# Mutating an antibody Fv against a hemerythrin-like protein

The target, a hemerythrin-like domain-containing protein from Gammaproteobacteria: MMLLINPDDPRYRLDVKSMDETHLEFIELVNKLGSAHRDEFRILFEDLVEHTKAHFNAENELMHESGFPAIREHMGEHERILGDLNRMEMRVSLGNTLIPRAYVKDSLPGWLELHAQTMDSALTAHLKSRIQHTIQIDT

The starting antibody Fv: VH: QVQLVQSGAEVKKPGASVKVSCKASGYTFTDFPIHWVRQAPGQGLEWMGRIVGDDGDTKYAPRLQDRVTMTRDTSTSTVYMELSSLRSEDTAVYYCARIFLLPDSYWGQGTTVTVSS VL: DVVMTQSPLSLPVTLGQPASISCKSSQSRFKYSGMSFLNWFQQRPGQSPRRLIYELSDRDSGVPDRFSGSGSGTDFTLKISRVEAEDVGVYYCMQSLFFPYTFGQGTRLEIK

The two are predicted to dock like this:
């Protein structure tokens, strides 16, 4: 079975513990969905949707907590992807996995690559800057 | 030098409202949210919600969301927490805190609110 | 709401000895991303709480290295390698992954 996303690709390592863990978990779920049998796919897709909701909520709070300047643009992208995922989840719940499988194979890997290298990279750079600034003030 | 200073103790009757203030200093107020956490006598900590200093965005614990209102005044670097329809179980110490998920948190000194008939 | 369950709730300890406090999450999904959203707080008698540990194992400034956090999945532990008199107080775990944020019920540490 071919992996849809390489979990060892350094482009997904942003060196913020929570974000890197979440990206690896997303990658793991996408790869499992890529090879899931019919009876597994529905359960794994529900897991992906729930994982993504939790991740985006936590990431949105990181942006609020750190005063991230581009928070509205980043949250807008989160809402767009959640809309797509909810639409695919509806199809899965009705027993239709054809379009959801194509979405997982053909859309999600490219989205994660771009999102991680652009929006998530900007957020992690901001978070690292806040950590270093805080340490210098407090020492 | 980050400091959060809260308003003084309050005694209220059931059904009333209380408004507790928290004045921030030593940092750029609009950059960070302020969280509210309360502690009933002899009990643990309960997260009530948070307000973002910049845009005033609020998030409330669902158990309290129909009774709690958080506001801020950026010109005085002050947040307010108002709890309405008070009950005896709202008797607690109320803390404001700058809880940053990255290094270091800062807490106010606490405000005792007593609800008694 | 995610329930964080601490044990023990009361922890008498001999000065200079180690102490260990357990915290467990009720939410099975917590095991996916939750390790980085596990925090530990200390409240000394008569004082405001203070954070000791964030992101599972990272200490705040000024927190002695005798405090350490660890865990995996839904099970987490705060350890104090050698308890000192100043460590008396109540310790809370707190999860900040799911709204509302929730604390454990607290573990009261006392010197025997």
């Amino acid at each position: 079975m071919m992996l849809l996303i390489n979990p060892d690709d350094p482009r997904y390592r942003l060196d913020v513990k929570s974000m890197d863990e979440t990206h690896l978990e997303f990658i793991e779920l996408v790869n499992k969905l890529g090879s899931a049998h019919r009876d597994e796919f529905r359960i794994l897709f529900e897991d992906l949707v729930e994982h993504t909701k939790a991740h985006f909520n936590a990431e949105n709070e990181l942006m609020h907590e750190s005063g991230f300047p581009a928070i509205r643009e980043h949250m807008g992208e989160h809402e767009r992807i959640l809309g797509d995922l909810n639409r695919m989840e509806m199809r899965v719940s009705l027993g239709n996995t054809l379009i959801p499988r194509a979405y997982v194979k053909d859309s999600l890997p490219g989205w994660l690559e771009l999102h991680a290298q652009t929006m998530d990279s900007a957020l992690t750079a901001h978070l690292k800057s806040r950590i270093q600034h805080t340490i210098q003030i407090d020492t | 030098q980050v400091q959060l200073v809260q308003s003084g103790a309050e005694v209220k009757k059931p059904g009333a409202s209380v408004k507790v203030s928290c004045k921030a200093s030593g940092y750029t107020f609009t950059d960070f949210p302020i969280h509210w956490v309360r502690q009933a006598p002899g009990q643990g900590l309960e997260w009530m919600g948070r307000i973002v200093g910049d845009d005033g965005d609020t998030k409330y614990a669902p158990r309290l969301q129909d009774r709690v209102t958080m506001t801020r005044d950026t010109s005085t670097s002050t947040v307010y927490m108002e709890l309405s329809s008070l009950r005896s179980e709202d008797t607690a110490v109320y803390y404001c805190a700058r809880i940053f998920l990255l290094p270091d948190s800062y807490w106010g000194q606490g405000t005792t609110v007593t609800v008694s008939s | 709401d995610v329930v964080m369950t601490q044990s023990p709730l009361s922890l008498p300890v001999t000065l200079g000895q180690p102490a260990s406090i357990s915290c467990k999450s009720s939410q099975s999904r917590f095991k996916y991303s939750g390790m980085s959203f596990l925090n530990w707080f200390q409240q000394r008698p008569g004082q405001s709480p203070r954070r000791l540990i964030y992101e599972l194992s990272d200490r705040d400034s000024g927190v002695p290295d005798r405090f350490s956090g660890s865990g995996s999945g839904t099970d987490f532990t705060l350890k104090i390698s050698r308890v000192e008199a100043e460590d008396v107080g109540v310790y809370y775990c707190m999860q900040s992954l799911f709204f509302p944020y929730t604390f454990g019920q607290g573990t009261r540490l006392e010197i025997k």

The site was mostly helical and rich in acidic residues. The heavy chain faced the target's E61 to S66 and L127 to D138, while the light chain lay across K17 to E25 and D47 to E61. Numbering is sequential along each chain and follows no antibody scheme.

Nothing here was measured: the structures were predicted, and each effect on binding was judged from a model's assessment of the interface. Every design was compared with its parent, the best design up to that point.

## Heavy-chain loops near target R130 and E65

Heavy-chain D31->L replaced a CDR-H1 aspartate that formed a salt bridge with target R130. Predicted affinity held about level, and the parent was kept. Leucine packed against R130 instead, so nonpolar contact with the arginine may have made up for the lost charge pair, or the pair may have contributed little.

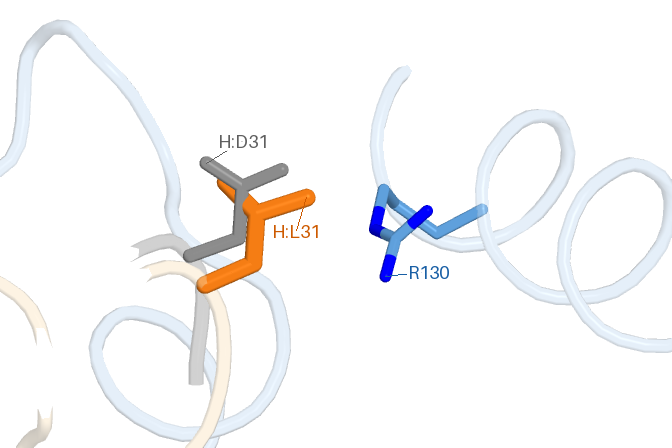
Heavy-chain D31->L beside target R130, with the old side chain in gray, the new one in orange and the target in blue. The close-ups each come from a single predicted structure, whose polar contacts are dashed; the text counts only contacts that most of the models share.

In CDR-H3, heavy-chain F100->N removed a ring that rested on target E65 and S66. The calculation had no clear preference, so phenylalanine stayed. Asparagine only grazed E65, while heavy-chain F32 gained packing there. The ring at position 100 appeared dispensable.

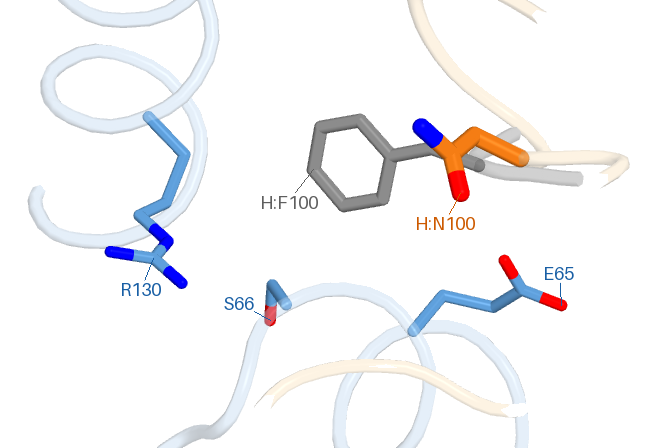
Heavy-chain F100->N with target E65, S66 and R130.

## Around target S18, H64 and E65

Light-chain F37->H altered a CDR-L1 residue that packed against target S18 and A58. This design was favored by the calculation and became the parent. Histidine made only faint contact with those two residues, and heavy-chain L101 lost its packing on target E65. The contacts did not explain the gain, although a smaller, more polar ring may have suited the space beside a serine.

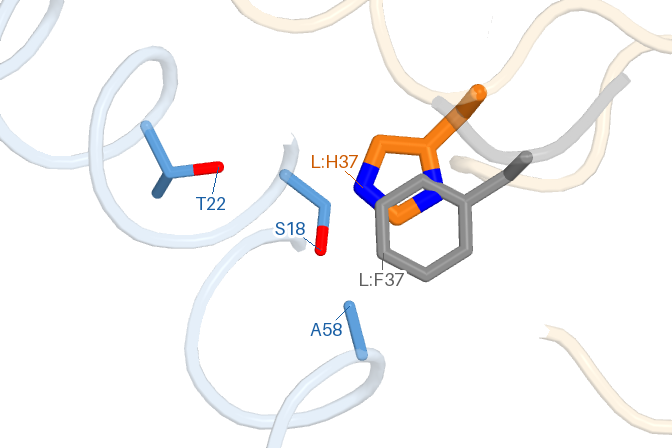
Light-chain F37->H with target S18, T22 and A58.

Heavy-chain D57->T exchanged a CDR-H2 aspartate that just brushed target H64. Predicted affinity was essentially unchanged, and the mutation was set aside. Threonine touched H64 just as lightly, suggesting that this peripheral position had little use for its charge.

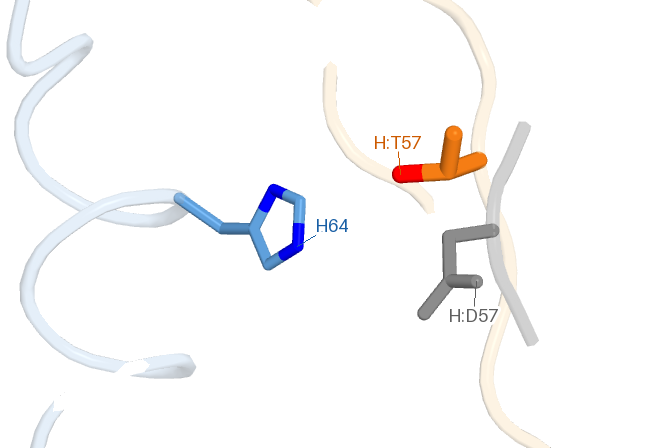
Heavy-chain D57->T beside target H64.

Heavy-chain F100->K returned to the CDR-H3 phenylalanine, which in the current parent packed on target E65. The calculation disfavored it, and F100 remained. Lysine kept that packing and added a salt bridge to E65, while light-chain Y32 lost a backbone hydrogen bond to target E25. Since asparagine had been tolerated, losing the ring was an unlikely cause. Stripping water from a long, charged side chain may have cost more than the salt bridge returned.

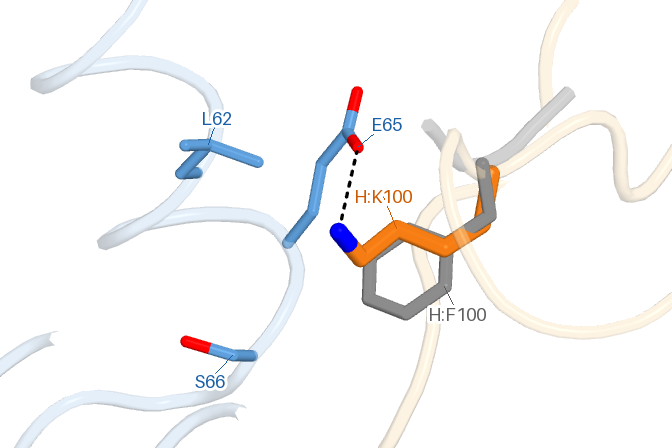
Heavy-chain F100->K with target L62, E65 and S66.

## Light-chain loops across the helices

Light-chain S33->L replaced a CDR-L1 serine that hydrogen-bonded to target H51 and, through its backbone, to E25. Predicted affinity fell, leaving the parent in place. Leucine packed on target T22 and A54 but made neither bond. A small hydroxyl-bearing residue probably fitted this polar spot better than a bulky hydrocarbon.

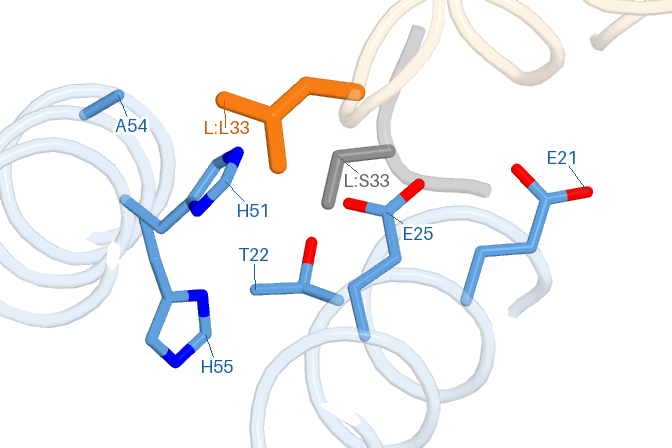
Light-chain S33->L with target E21, T22, E25, H51, A54 and H55.

In CDR-L3, light-chain L97->F changed a leucine that leaned on target A54. Predicted affinity rose, and the mutation was carried forward with light-chain H37. Phenylalanine kept the A54 contact and reached target T22 and A58, while heavy-chain L101 gained packing on target E65 and S66. The broader ring likely filled the space between the helices more completely.

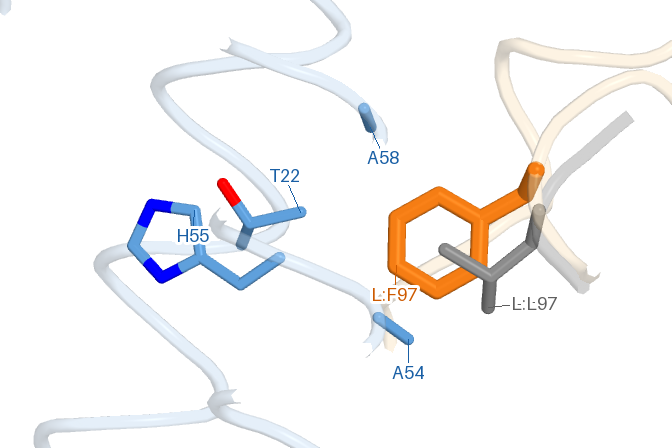
Light-chain L97->F with target T22, A54, H55 and A58.

Light-chain Y32->R replaced a CDR-L1 tyrosine that lay against target E21, L24 and E25, with a hydrogen bond to E28 and another from its backbone to E25. The calculation favored this design, making it the new parent. Arginine preserved the packing and the backbone bond, added packing on E28, and formed salt bridges with E21 and E28. Its long stem could apparently cover the same surface while its positive tip complemented the acidic patch.

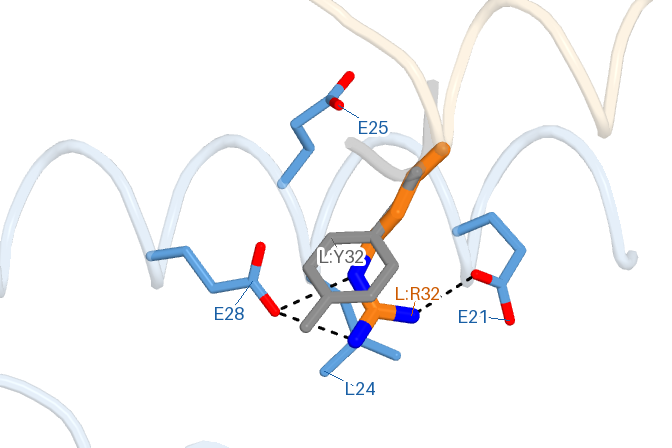
Light-chain Y32->R with target E21, L24, E25 and E28.

In the same loop, light-chain R29->N exchanged an arginine that formed a salt bridge with target D47 and packed on E50. Predicted affinity fell sharply, so R29 was retained. Asparagine found no lasting contact with the target, and neighboring light-chain K31, R32 and S33 each lost an interaction. The arginine's reach and charge probably helped anchor the whole loop.

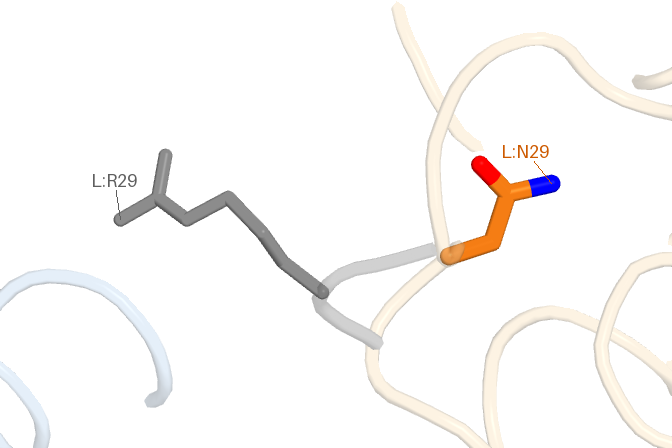
Light-chain R29->N, with the parent overlaid on the new pose and no target residue near enough to draw.

## The CDR3 loops

Heavy-chain I99->N changed a CDR-H3 isoleucine that made only glancing contact with target E65. The design was favored by the calculation and took over as parent. Asparagine itself only skimmed target E65 and T134, but its neighbors' contacts shifted. Heavy-chain F100 traded packing on E65 for a backbone hydrogen bond to it, and heavy-chain L102 gained packing on target L62 and E65. The benefit was therefore probably indirect, arising from how the loop sat.

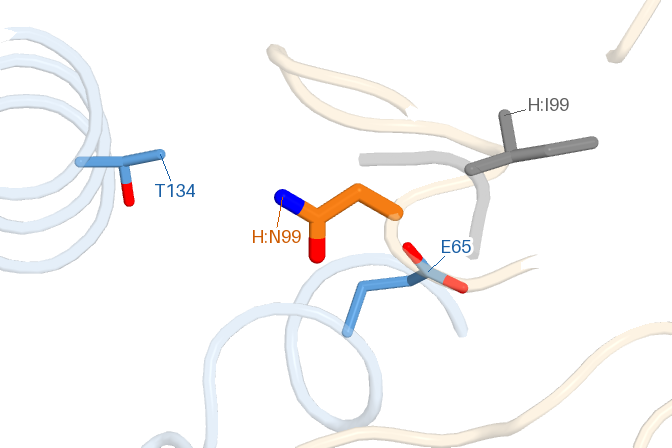
Heavy-chain I99->N with target E65 and T134.

Light-chain F97->R replaced the CDR-L3 ring, which by then nestled against target T22, H51, A54 and H55. Predicted affinity fell, and phenylalanine was kept. Arginine hydrogen-bonded to the backbone of H51 and A54 but packed only on A54, and light-chain S33 lost its hydrogen bonds to T22 and H51. Taken with the leucine comparison, this suggested that the position preferred a broad aromatic surface to either a smaller side chain or a long, charged one.

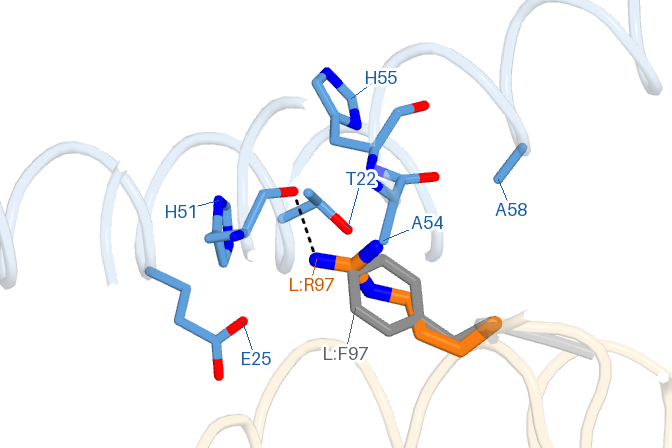
Light-chain F97->R with target T22, E25, H51, A54, H55 and A58.

## The CDR1 loops

Heavy-chain D31->Y revisited the aspartate paired with target R130. The calculation rated the design about equal to its parent, which stayed. Tyrosine gave up the salt bridge and lightly touched target H64 and G67. As leucine had also been tolerated, that bridge seemed to matter little.

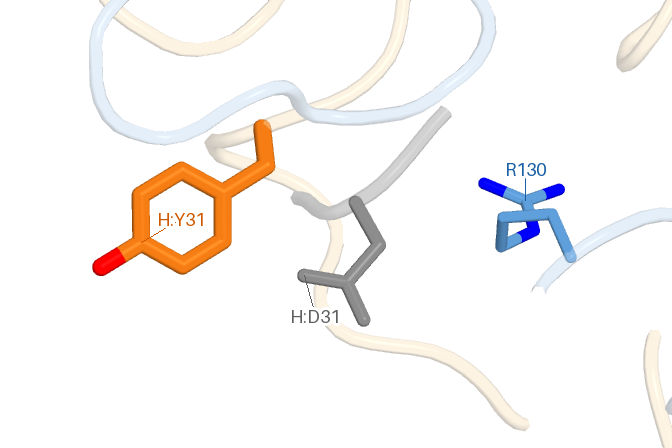
Heavy-chain D31->Y with target R130.

Heavy-chain P33->H replaced a proline that sat against target H64 and E65. This mutation was disfavored by the calculation and dropped. Histidine kept both contacts and added a hydrogen bond to the E65 backbone. Farther away, light-chain R29 traded a salt bridge with target E50 for packing, and light-chain F97 lost its packing on target H51. The contacts gave no firm explanation, though the compact, rigid proline may have helped shape CDR-H1.

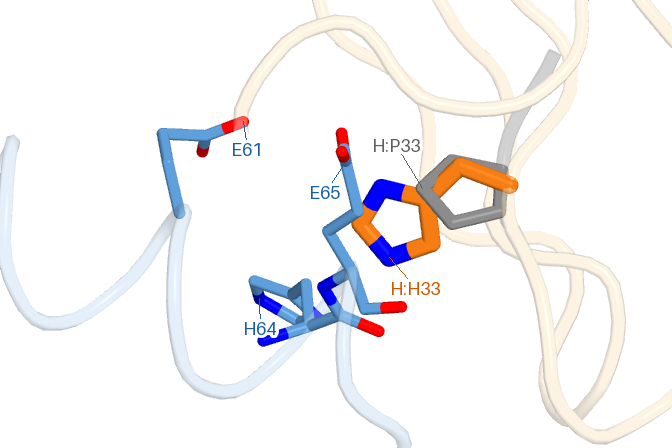
Heavy-chain P33->H with target E61, H64 and E65.

Light-chain K31->P altered a lysine whose backbone hydrogen-bonded to target E25. Predicted affinity scarcely moved, and the parent was retained. Proline, which has no backbone amide hydrogen to donate, merely brushed E25. New packing by light-chain R29 on target D47 and E50, and by light-chain M35 on target E21, may have compensated. The E50 salt bridge and H51 packing lost in the previous design were lost here too, so those losses alone were unlikely to explain that earlier result.

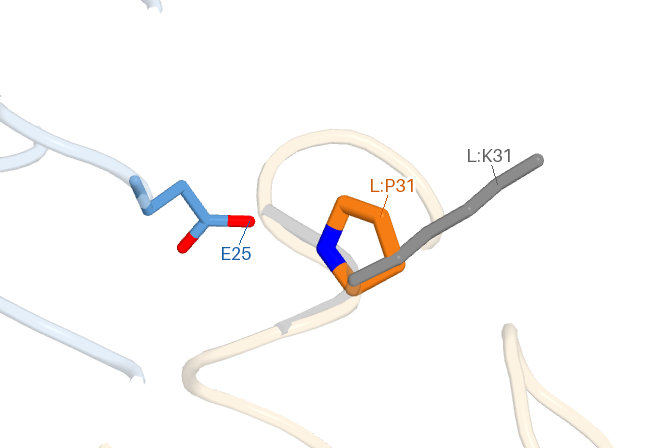
Light-chain K31->P beside target E25.

## The whole interface

The best design combined light-chain Y32->R/F37->H/L97->F with heavy-chain I99->N. Its predicted affinity was far above that of the starting Fv, and its interface was modelled with confidence.

Its sequence: VH: QVQLVQSGAEVKKPGASVKVSCKASGYTFTDFPIHWVRQAPGQGLEWMGRIVGDDGDTKYAPRLQDRVTMTRDTSTSTVYMELSSLRSEDTAVYYCARNFLLPDSYWGQGTTVTVSS VL: DVVMTQSPLSLPVTLGQPASISCKSSQSRFKRSGMSHLNWFQQRPGQSPRRLIYELSDRDSGVPDRFSGSGSGTDFTLKISRVEAEDVGVYYCMQSFFFPYTFGQGTRLEIK

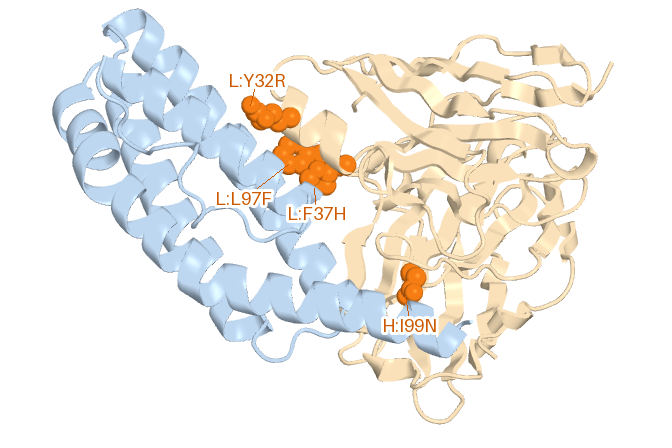
The final complex, with the target in pale blue, the antibody in pale orange and side chains that differ from the start as orange spheres.

On the light chain, the predictions favored long, positive side chains facing the target's acidic patches: R29 toward D47 and E50, and R32 toward E21 and E28. They also favored a small hydrogen-bonding residue at light-chain 33, histidine over phenylalanine at 37, and an aromatic ring at 97 against target T22, H51, A54 and H55.

On the heavy chain, they favored proline at 33 and asparagine at 99, with L101 and L102 providing nonpolar packing around target L62 and E65. Heavy-chain 31 and 57 and light-chain 31 tolerated the substitutions tried.

The predictions argued most strongly against trading light-chain R29 for a short, neutral residue. They also disfavored hydrophobic bulk at light-chain 33, histidine at heavy-chain 33, and a positive side chain at light-chain 97 or heavy-chain 100, even where the new residue gained a hydrogen bond or salt bridge.